Researcher: The target is a pyridoxamine 5'-phosphate oxidase family protein from Streptomyces canus, possibly just one domain: MSRATVQLPAATRAFLARPHTAAFTTLRPDGTPHVTPVRFTFDAATGLVRVTTRAGTRKARNVLAGGPAARTALCQADGFRWVTLEGRAAVTDDPVRLAEAVRRYTDRYRAQPPAPLDLVVIEIAVDRVLSLNLR

The binder is a nanobody, numbered sequentially along its chain: EVQLQESGGGLVQAGGSLRLSCAASGSLSGYLIMGWYRQAPGKQREVVAVINDGGRLSYVDSVKGRFTISRDNAKNTVYLQMNSLKPEDTAVYYCNVQFRRRGIIEEWGKGTLVTVSS

Predicted complex (target, then binder):
Amino acid sequence: MSRATVQLPAATRAFLARPHTAAFTTLRPDGTPHVTPVRFTFDAATGLVRVTTRAGTRKARNVLAGGPAARTALCQADGFRWVTLEGRAAVTDDPVRLAEAVRRYTDRYRAQPPAPLDLVVIEIAVDRVLSLNLR
Amino acid sequence: EVQLQESGGGLVQAGGSLRLSCAASGSLSGYLIMGWYRQAPGKQREVVAVINDGGRLSYVDSVKGRFTISRDNAKNTVYLQMNSLKPEDTAVYYCNVQFRRRGIIEEWGKGTLVTVSS
Repeated sequence: MSRATVQLPAATRAFLARPHTAAFTTLRPDGTPHVTPVRFTFDAATGLVRVTTRAGTRKARNVLAGGPAARTALCQADGFRWVTLEGRAAVTDDPVRLAEAVRRYTDRYRAQPPAPLDLVVIEIAVDRVLSLNLR
Repeated sequence: EVQLQESGGGLVQAGGSLRLSCAASGSLSGYLIMGWYRQAPGKQREVVAVINDGGRLSYVDSVKGRFTISRDNAKNTVYLQMNSLKPEDTAVYYCNVQFRRRGIIEEWGKGTLVTVSS
């Protein structure tokens, strides 16, 4: 974990702080895109995006199938303003990492995340940030 | 409705030990995770150790080998044994339970202060 923190401009951090869904893109094993809206959290101190989901979903299976090289993209857009967070992703059901994801989800959305029996978290180590029109 | 009461915090010298207790009143039916979080001054609350409904234990890396979480089902109590304490462990420690309802609901204790002096 000694990766450098992601440094974002203040406007970008403010935009991402607003609770909003984002379009989350993963690649199927045949290379075709899968895109769905998700709730997510972003930790600027570690550069980590978290998406809670079910283990059996297409997005979770796409990340698992991609192995250590699985690249994903997540775009929060509101009108003309948008930020895309790109990075490598992994899926985990580790209890501490799940507990952390739930806490962050609850803080951001002030709402209860879904509680499926096969709950997992997709963790994305962000290494590229794109944005436009943030102010 | 579940209420959580922590005890066992205090002042201890570096290298020392403390045992935190969290007693739960009310039904734990549907619980997913019980455990401990901590919040140091100026920092975000972070998870320390949890035990899930299947008995899996998990720890944040900074406490592995020094802290042990355990549960006494008969007393409806979760414990955190903290050994080899470091000044960096100074924080308010919170008990937490997550429940499956229509989503995941969290219940928190009020916290117990642990101060580790050098």

Where do they meet?

Modeller: On the target's helix from Pro95 to Thr106 and the loops around it. The nanobody's CDR2 covers target Asp93 to Val96, and CDR3 lies along target Gln112 to Ala115. Structures and binding effects alike are computed by a model, not measured.

Researcher: The first step pairs L32M in CDR1 with E106Q in CDR3. Leu32 has no steady contact, and Glu106 grazes target Val102, Arg103 and Thr106. What happens?

Modeller: The pair is predicted to boost binding and becomes the parent sequence, which later edits build on. Met32 brushes target Leu119, and Gln106 hydrogen-bonds to target Thr106. Either edit could be responsible.

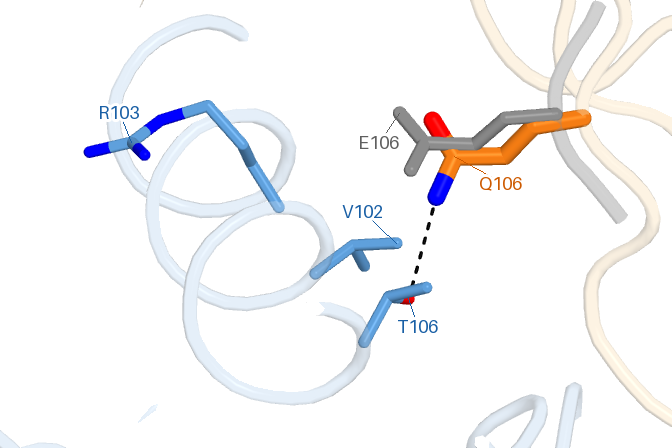
E106Q near target Val102, Arg103 and Thr106, with the old side chain gray, the new one orange and the target blue. Each close-up shows one of several predicted models, with close polar atoms joined by dashes; a bond that most other predictions lack is treated as absent in the text.

Researcher: What about G103M in CDR3? Gly103 skims target Pro113, Pro114 and Ala115.

Modeller: It scores level with the parent sequence and is not kept. Met103 rests against target Gln112 while the binder's Ile105 loses that contact, perhaps an even trade.

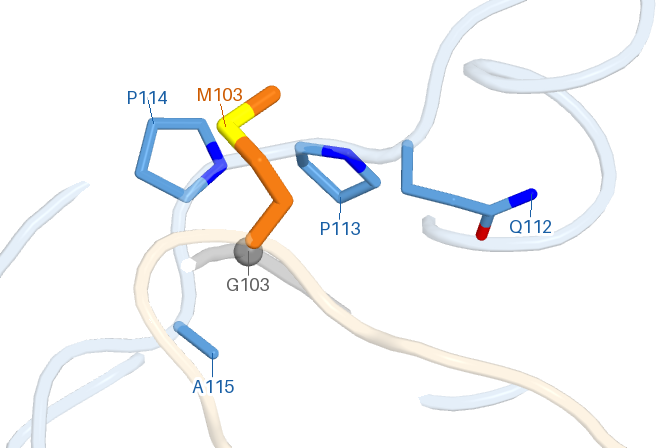
G103M beside target Gln112 to Ala115.

Researcher: In CDR2, Ser58 hydrogen-bonds to target Asp94 and the Val96 backbone, and nestles against Pro95 and Val96. How does S58T fare?

Modeller: It is a far poorer predicted binder, with no reliable placement on the target. Threonine keeps the hydroxyl, so its extra methyl probably crowds a tight spot.

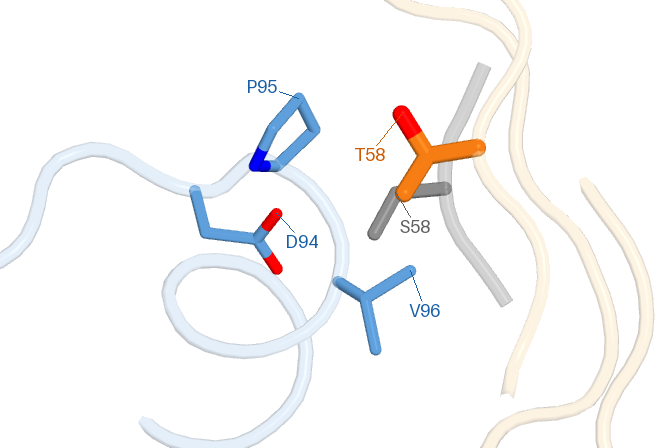
S58T beside target Asp94, Pro95 and Val96.

Researcher: And G54A, at a CDR2 glycine with no lasting target contact?

Modeller: Predicted binding is essentially unchanged, so Gly54 stays. Alanine also makes no steady contact, which may explain the indifference.

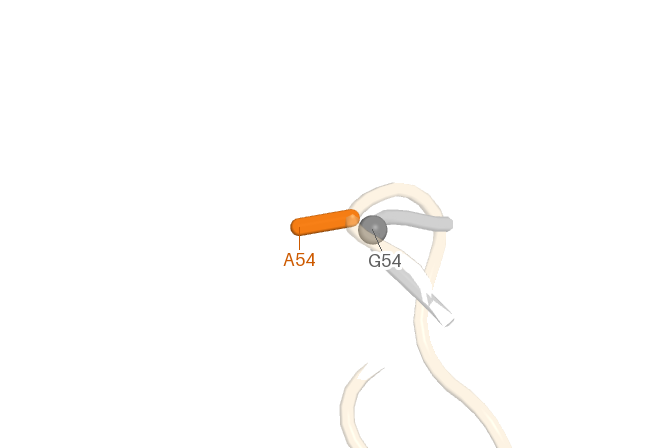
G54A, with no target residue close enough to draw.

Researcher: S58N replaces the serine bonded to target Asp94 and Val96. Can an amide stand in?

Modeller: It is expected to hurt badly, and no convincing complex emerges. Asparagine can form hydrogen bonds, but likely needs more room than serine.

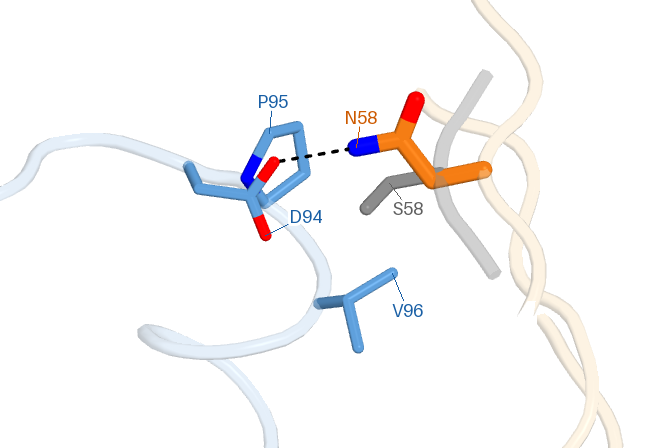
S58N beside target Asp94, Pro95 and Val96.

Researcher: In CDR1, Ile33 now leans on target Ala99. What does I33L do?

Modeller: It scores above the parent sequence and is carried forward. The contacts don't explain why: Leu33 has no steady partner, and framework contacts with target Glu100 and Arg103 disappear.

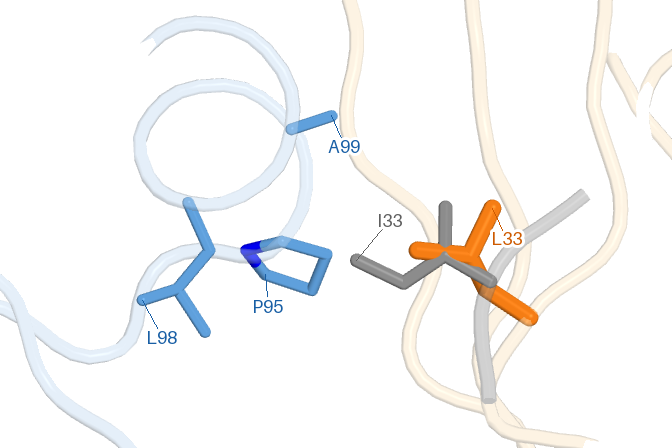
I33L near target Pro95, Leu98 and Ala99.

Researcher: Next is Y59G in CDR2, where Tyr59 only grazes target Val96.

Modeller: That is predicted to destabilize the complex greatly. Gly59 still grazes that valine, and the two framework contacts return, so contacts offer no explanation. The tyrosine may support the nanobody's own fold next to Ser58.

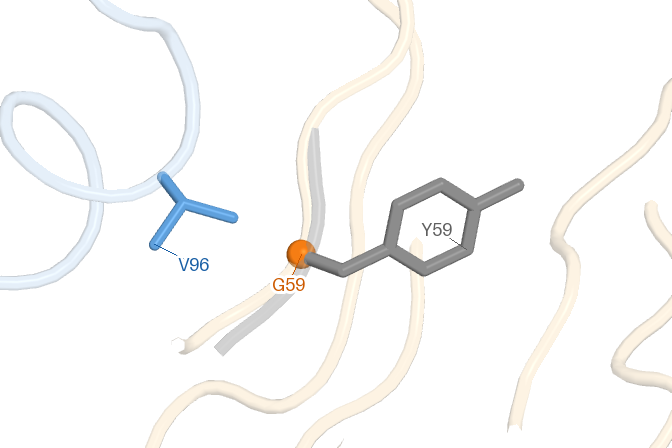
Y59G near target Val96.

Researcher: Gln106 now lightly touches target Val102 and Thr106. What of Q106K?

Modeller: It scores far below the parent sequence, without a dependable pose. Lysine's positive charge may be unwelcome near target Arg103.

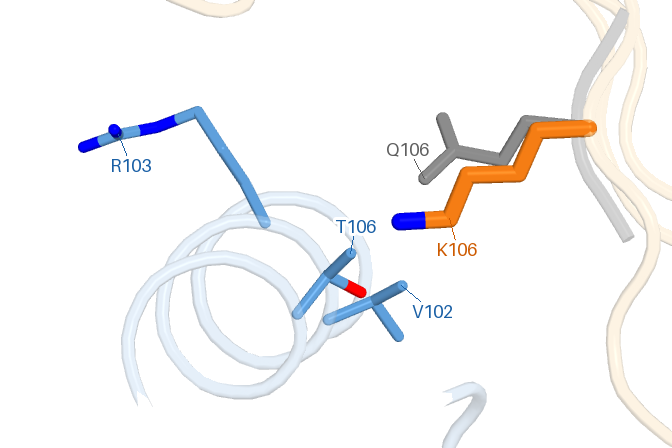
Q106K laid onto the earlier design's pose, near target Val102, Arg103 and Thr106.

Researcher: V50N changes a CDR2 valine that sits against target Pro95 and Val96. The result?

Modeller: Predicted binding is sharply diminished, and the placement becomes uncertain. A polar amide probably pays to shed its water against these nonpolar residues and gains little back.

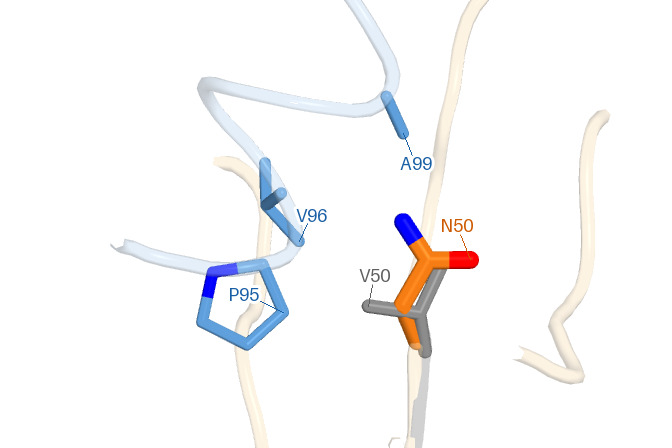
V50N laid onto the earlier design's pose, near target Pro95, Val96 and Ala99.

Researcher: Arg56 in CDR2 forms salt bridges with target Asp93 and Asp94, bonds to the Asp93 backbone and touches Pro95. How about R56K?

Modeller: The two score about the same, and arginine stays. Lys56 keeps only the contact with target Pro95, suggesting those exposed salt bridges add little.

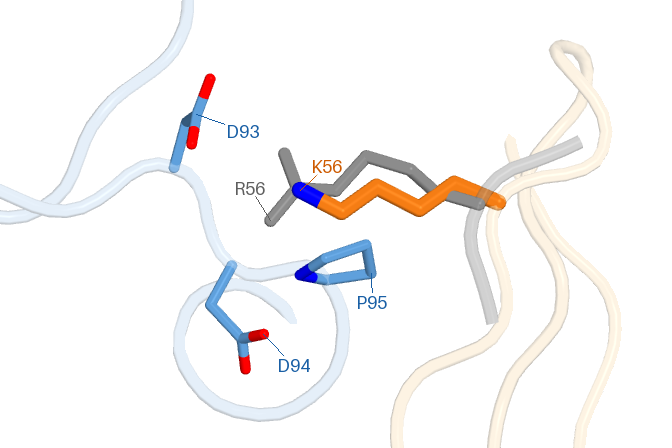
R56K beside target Asp93, Asp94 and Pro95.

Researcher: G103M comes up again, now with Leu33 present. Gly103 skims target Gln112 to Ala115.

Modeller: Here it is predicted to stabilize the complex, and it joins the parent sequence. Met103 lies against target Pro113 and Pro114, whose rings suit a flexible nonpolar chain. The binder's Met32 also settles on target Leu119, and Leu33 on target Pro95 and Ala99. The edit's value seems to depend on its background.

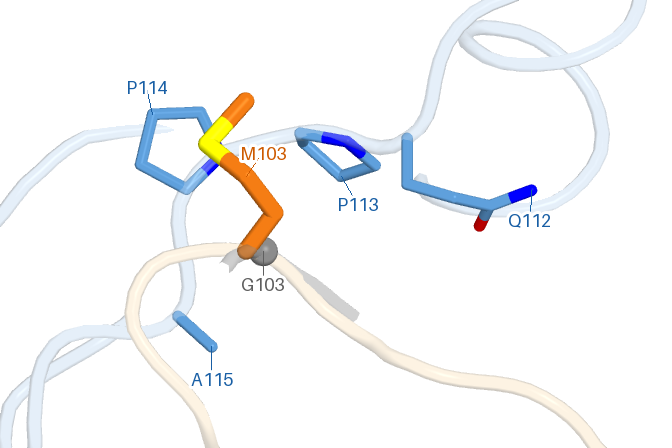
G103M beside target Gln112, Pro113, Pro114 and Ala115.

Researcher: And Q98M, where CDR3's Gln98 just reaches target Val102?

Modeller: It is expected neither to help nor to hurt, and is left out. Met98 fits more closely against that valine, apparently without much benefit.

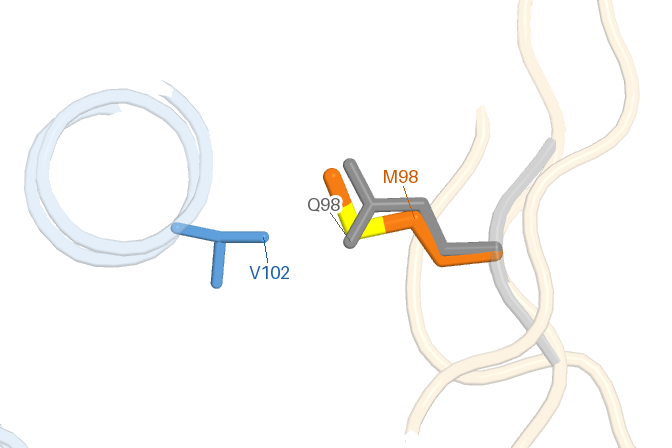
Q98M beside target Val102.

Researcher: This step combines S58Y and M103V. Ser58 bonds to target Asp94 and Val96, and Met103 covers target Pro113 and Pro114.

Modeller: The variant scores far below the parent sequence and finds no trustworthy pose. Earlier results make a bulky ring at 58 the suspect, but valine's effect can't be separated.

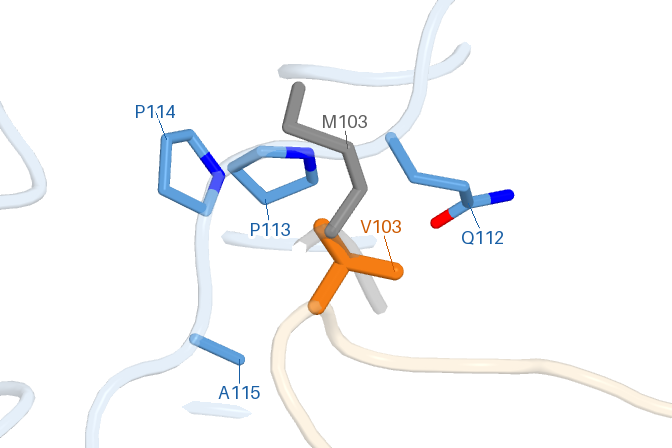
M103V beside target Gln112 to Ala115.

Researcher: What about Y59N with R100I? Tyr59 brushes target Val96. CDR3's Arg100 runs along target Ala115, Pro116 and Leu117, bonding to the Pro116 backbone.

Modeller: Together they are expected to hurt severely, leaving the binding geometry unresolved. Isoleucine's side chain cannot make that bond, though losing Tyr59 might suffice alone.

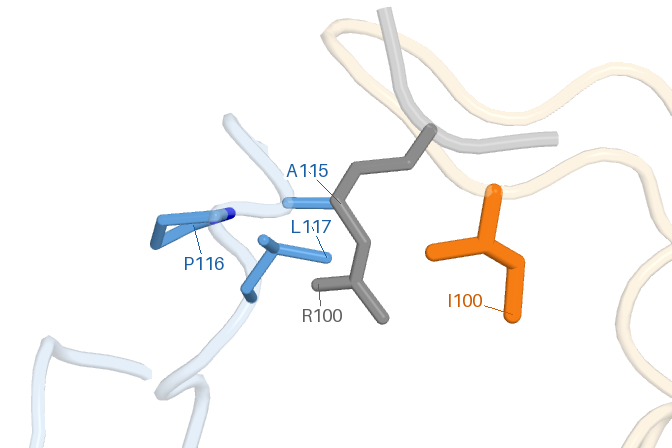
R100I beside target Ala115, Pro116 and Leu117.

Researcher: Then M32I with S58F? Met32 rests on target Leu119, and Ser58 still holds target Asp94 and Val96.

Modeller: This is a much poorer predicted binder, with no credible placement. Phenylalanine adds bulk and removes the hydroxyl, a plausible cause, although M32I could contribute.

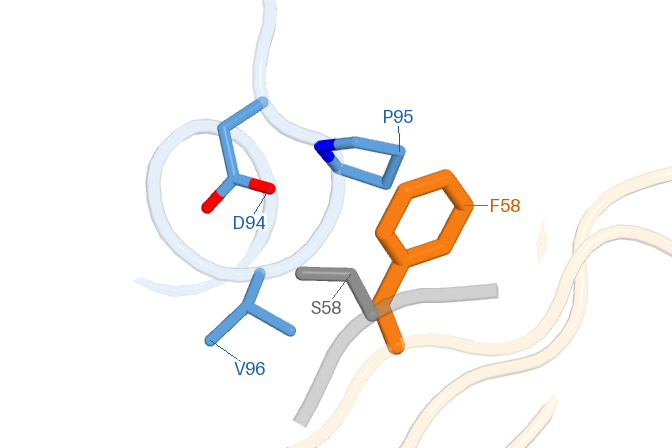
S58F beside target Asp94, Pro95 and Val96.

Researcher: Leu33 sits against target Pro95 and Ala99. What does L33Y bring?

Modeller: It is predicted to diminish binding greatly. Tyr33 touches target Pro95 and Leu98, while Met32 loses target Leu119 and the binder's Arg102 loses a backbone bond to target Ala115. The larger ring may push neighboring loops out of place.

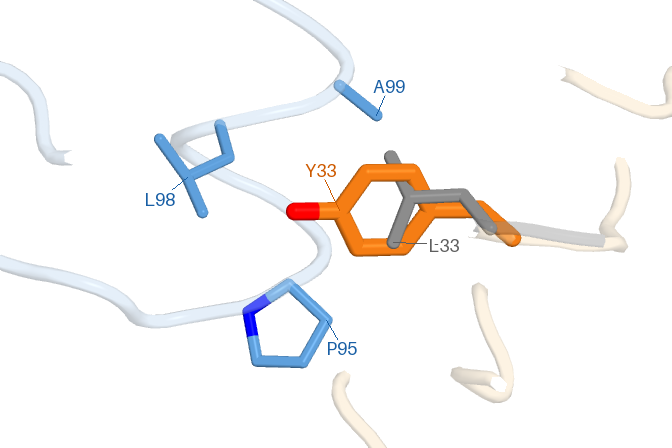
L33Y beside target Pro95, Leu98 and Ala99.

Researcher: Consider S58D with I104T. Ser58 bonds to target Asp94 and Val96. CDR3's Ile104 contacts target Val102, Pro113 and Ala115, and pairs backbones with Pro113.

Modeller: The pair scores far below the parent sequence, and its pose is unreliable. Aspartate may repel target Asp94, and threonine offers less nonpolar surface. Neither effect is isolated.

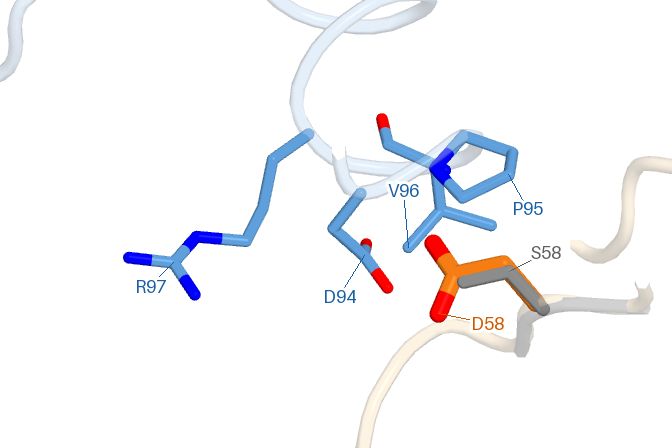
S58D laid onto the earlier design's pose, near target Asp94 to Arg97.

Researcher: And S29A with M103G? Ser29 in CDR1 has no steady partner, and Met103 lies on target Pro113 and Pro114.

Modeller: That is expected to hurt, so the parent sequence stands. Ala29 makes no steady contact, Gly103 only skims the target loop, and Met32 and Leu33 lose their packing. This mirrors the earlier gain from G103M, pointing to the missing methionine.

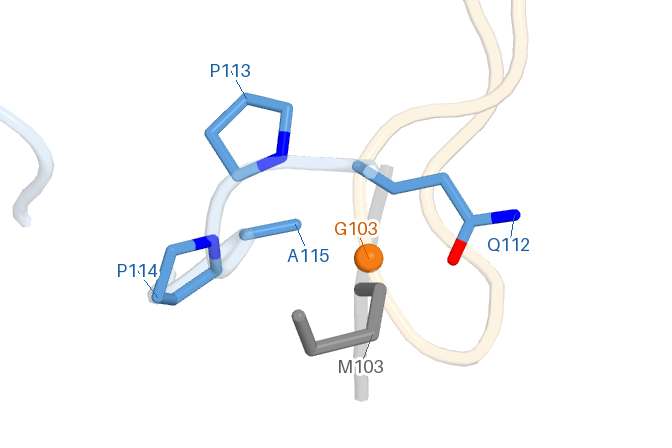
M103G beside target Gln112 to Ala115.

Researcher: Which design comes out best overall?

Modeller: The one carrying L32M, I33L, G103M and E106Q, a far better predicted binder than the start, with a confidently modelled interface: EVQLQESGGGLVQAGGSLRLSCAASGSLSGYMLMGWYRQAPGKQREVVAVINDGGRLSYVDSVKGRFTISRDNAKNTVYLQMNSLKPEDTAVYYCNVQFRRRMIIQEWGKGTLVTVSS

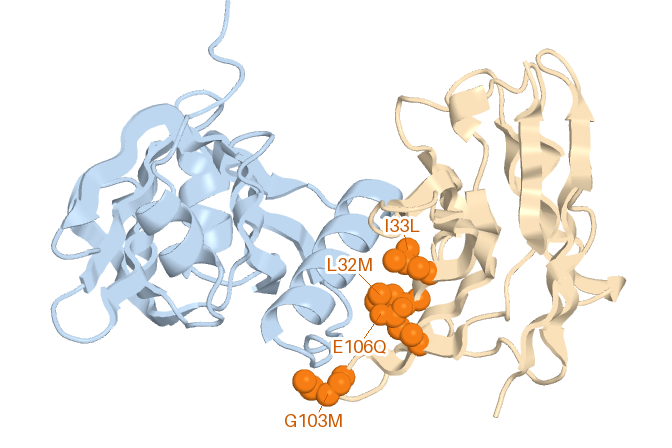
The final complex, with the target pale blue, the binder pale orange and the changed side chains as orange spheres.

Researcher: What does this target want from a binder?

Modeller: The predictions favor nonpolar cover for target Pro95, Val96 and Ala99, supplied by the binder's Val50, Leu33 and framework Val47. Beside them they favor a small hydrogen-bonding serine at 58, supported by Tyr59, with arginine or lysine at 56.

Along the target's proline-rich loop they favor Met103, at least alongside Leu33. The binder's Arg100 and Ile104 add packing and backbone hydrogen bonds there, though neither is changed alone. Met32 reaches target Leu119, and neutral Gln106 ends up bonded to target Gln112.

They argue against larger side chains at binder position 58, a polar amide at 50, a bulky ring at 33, removing Tyr59 and lysine at 106.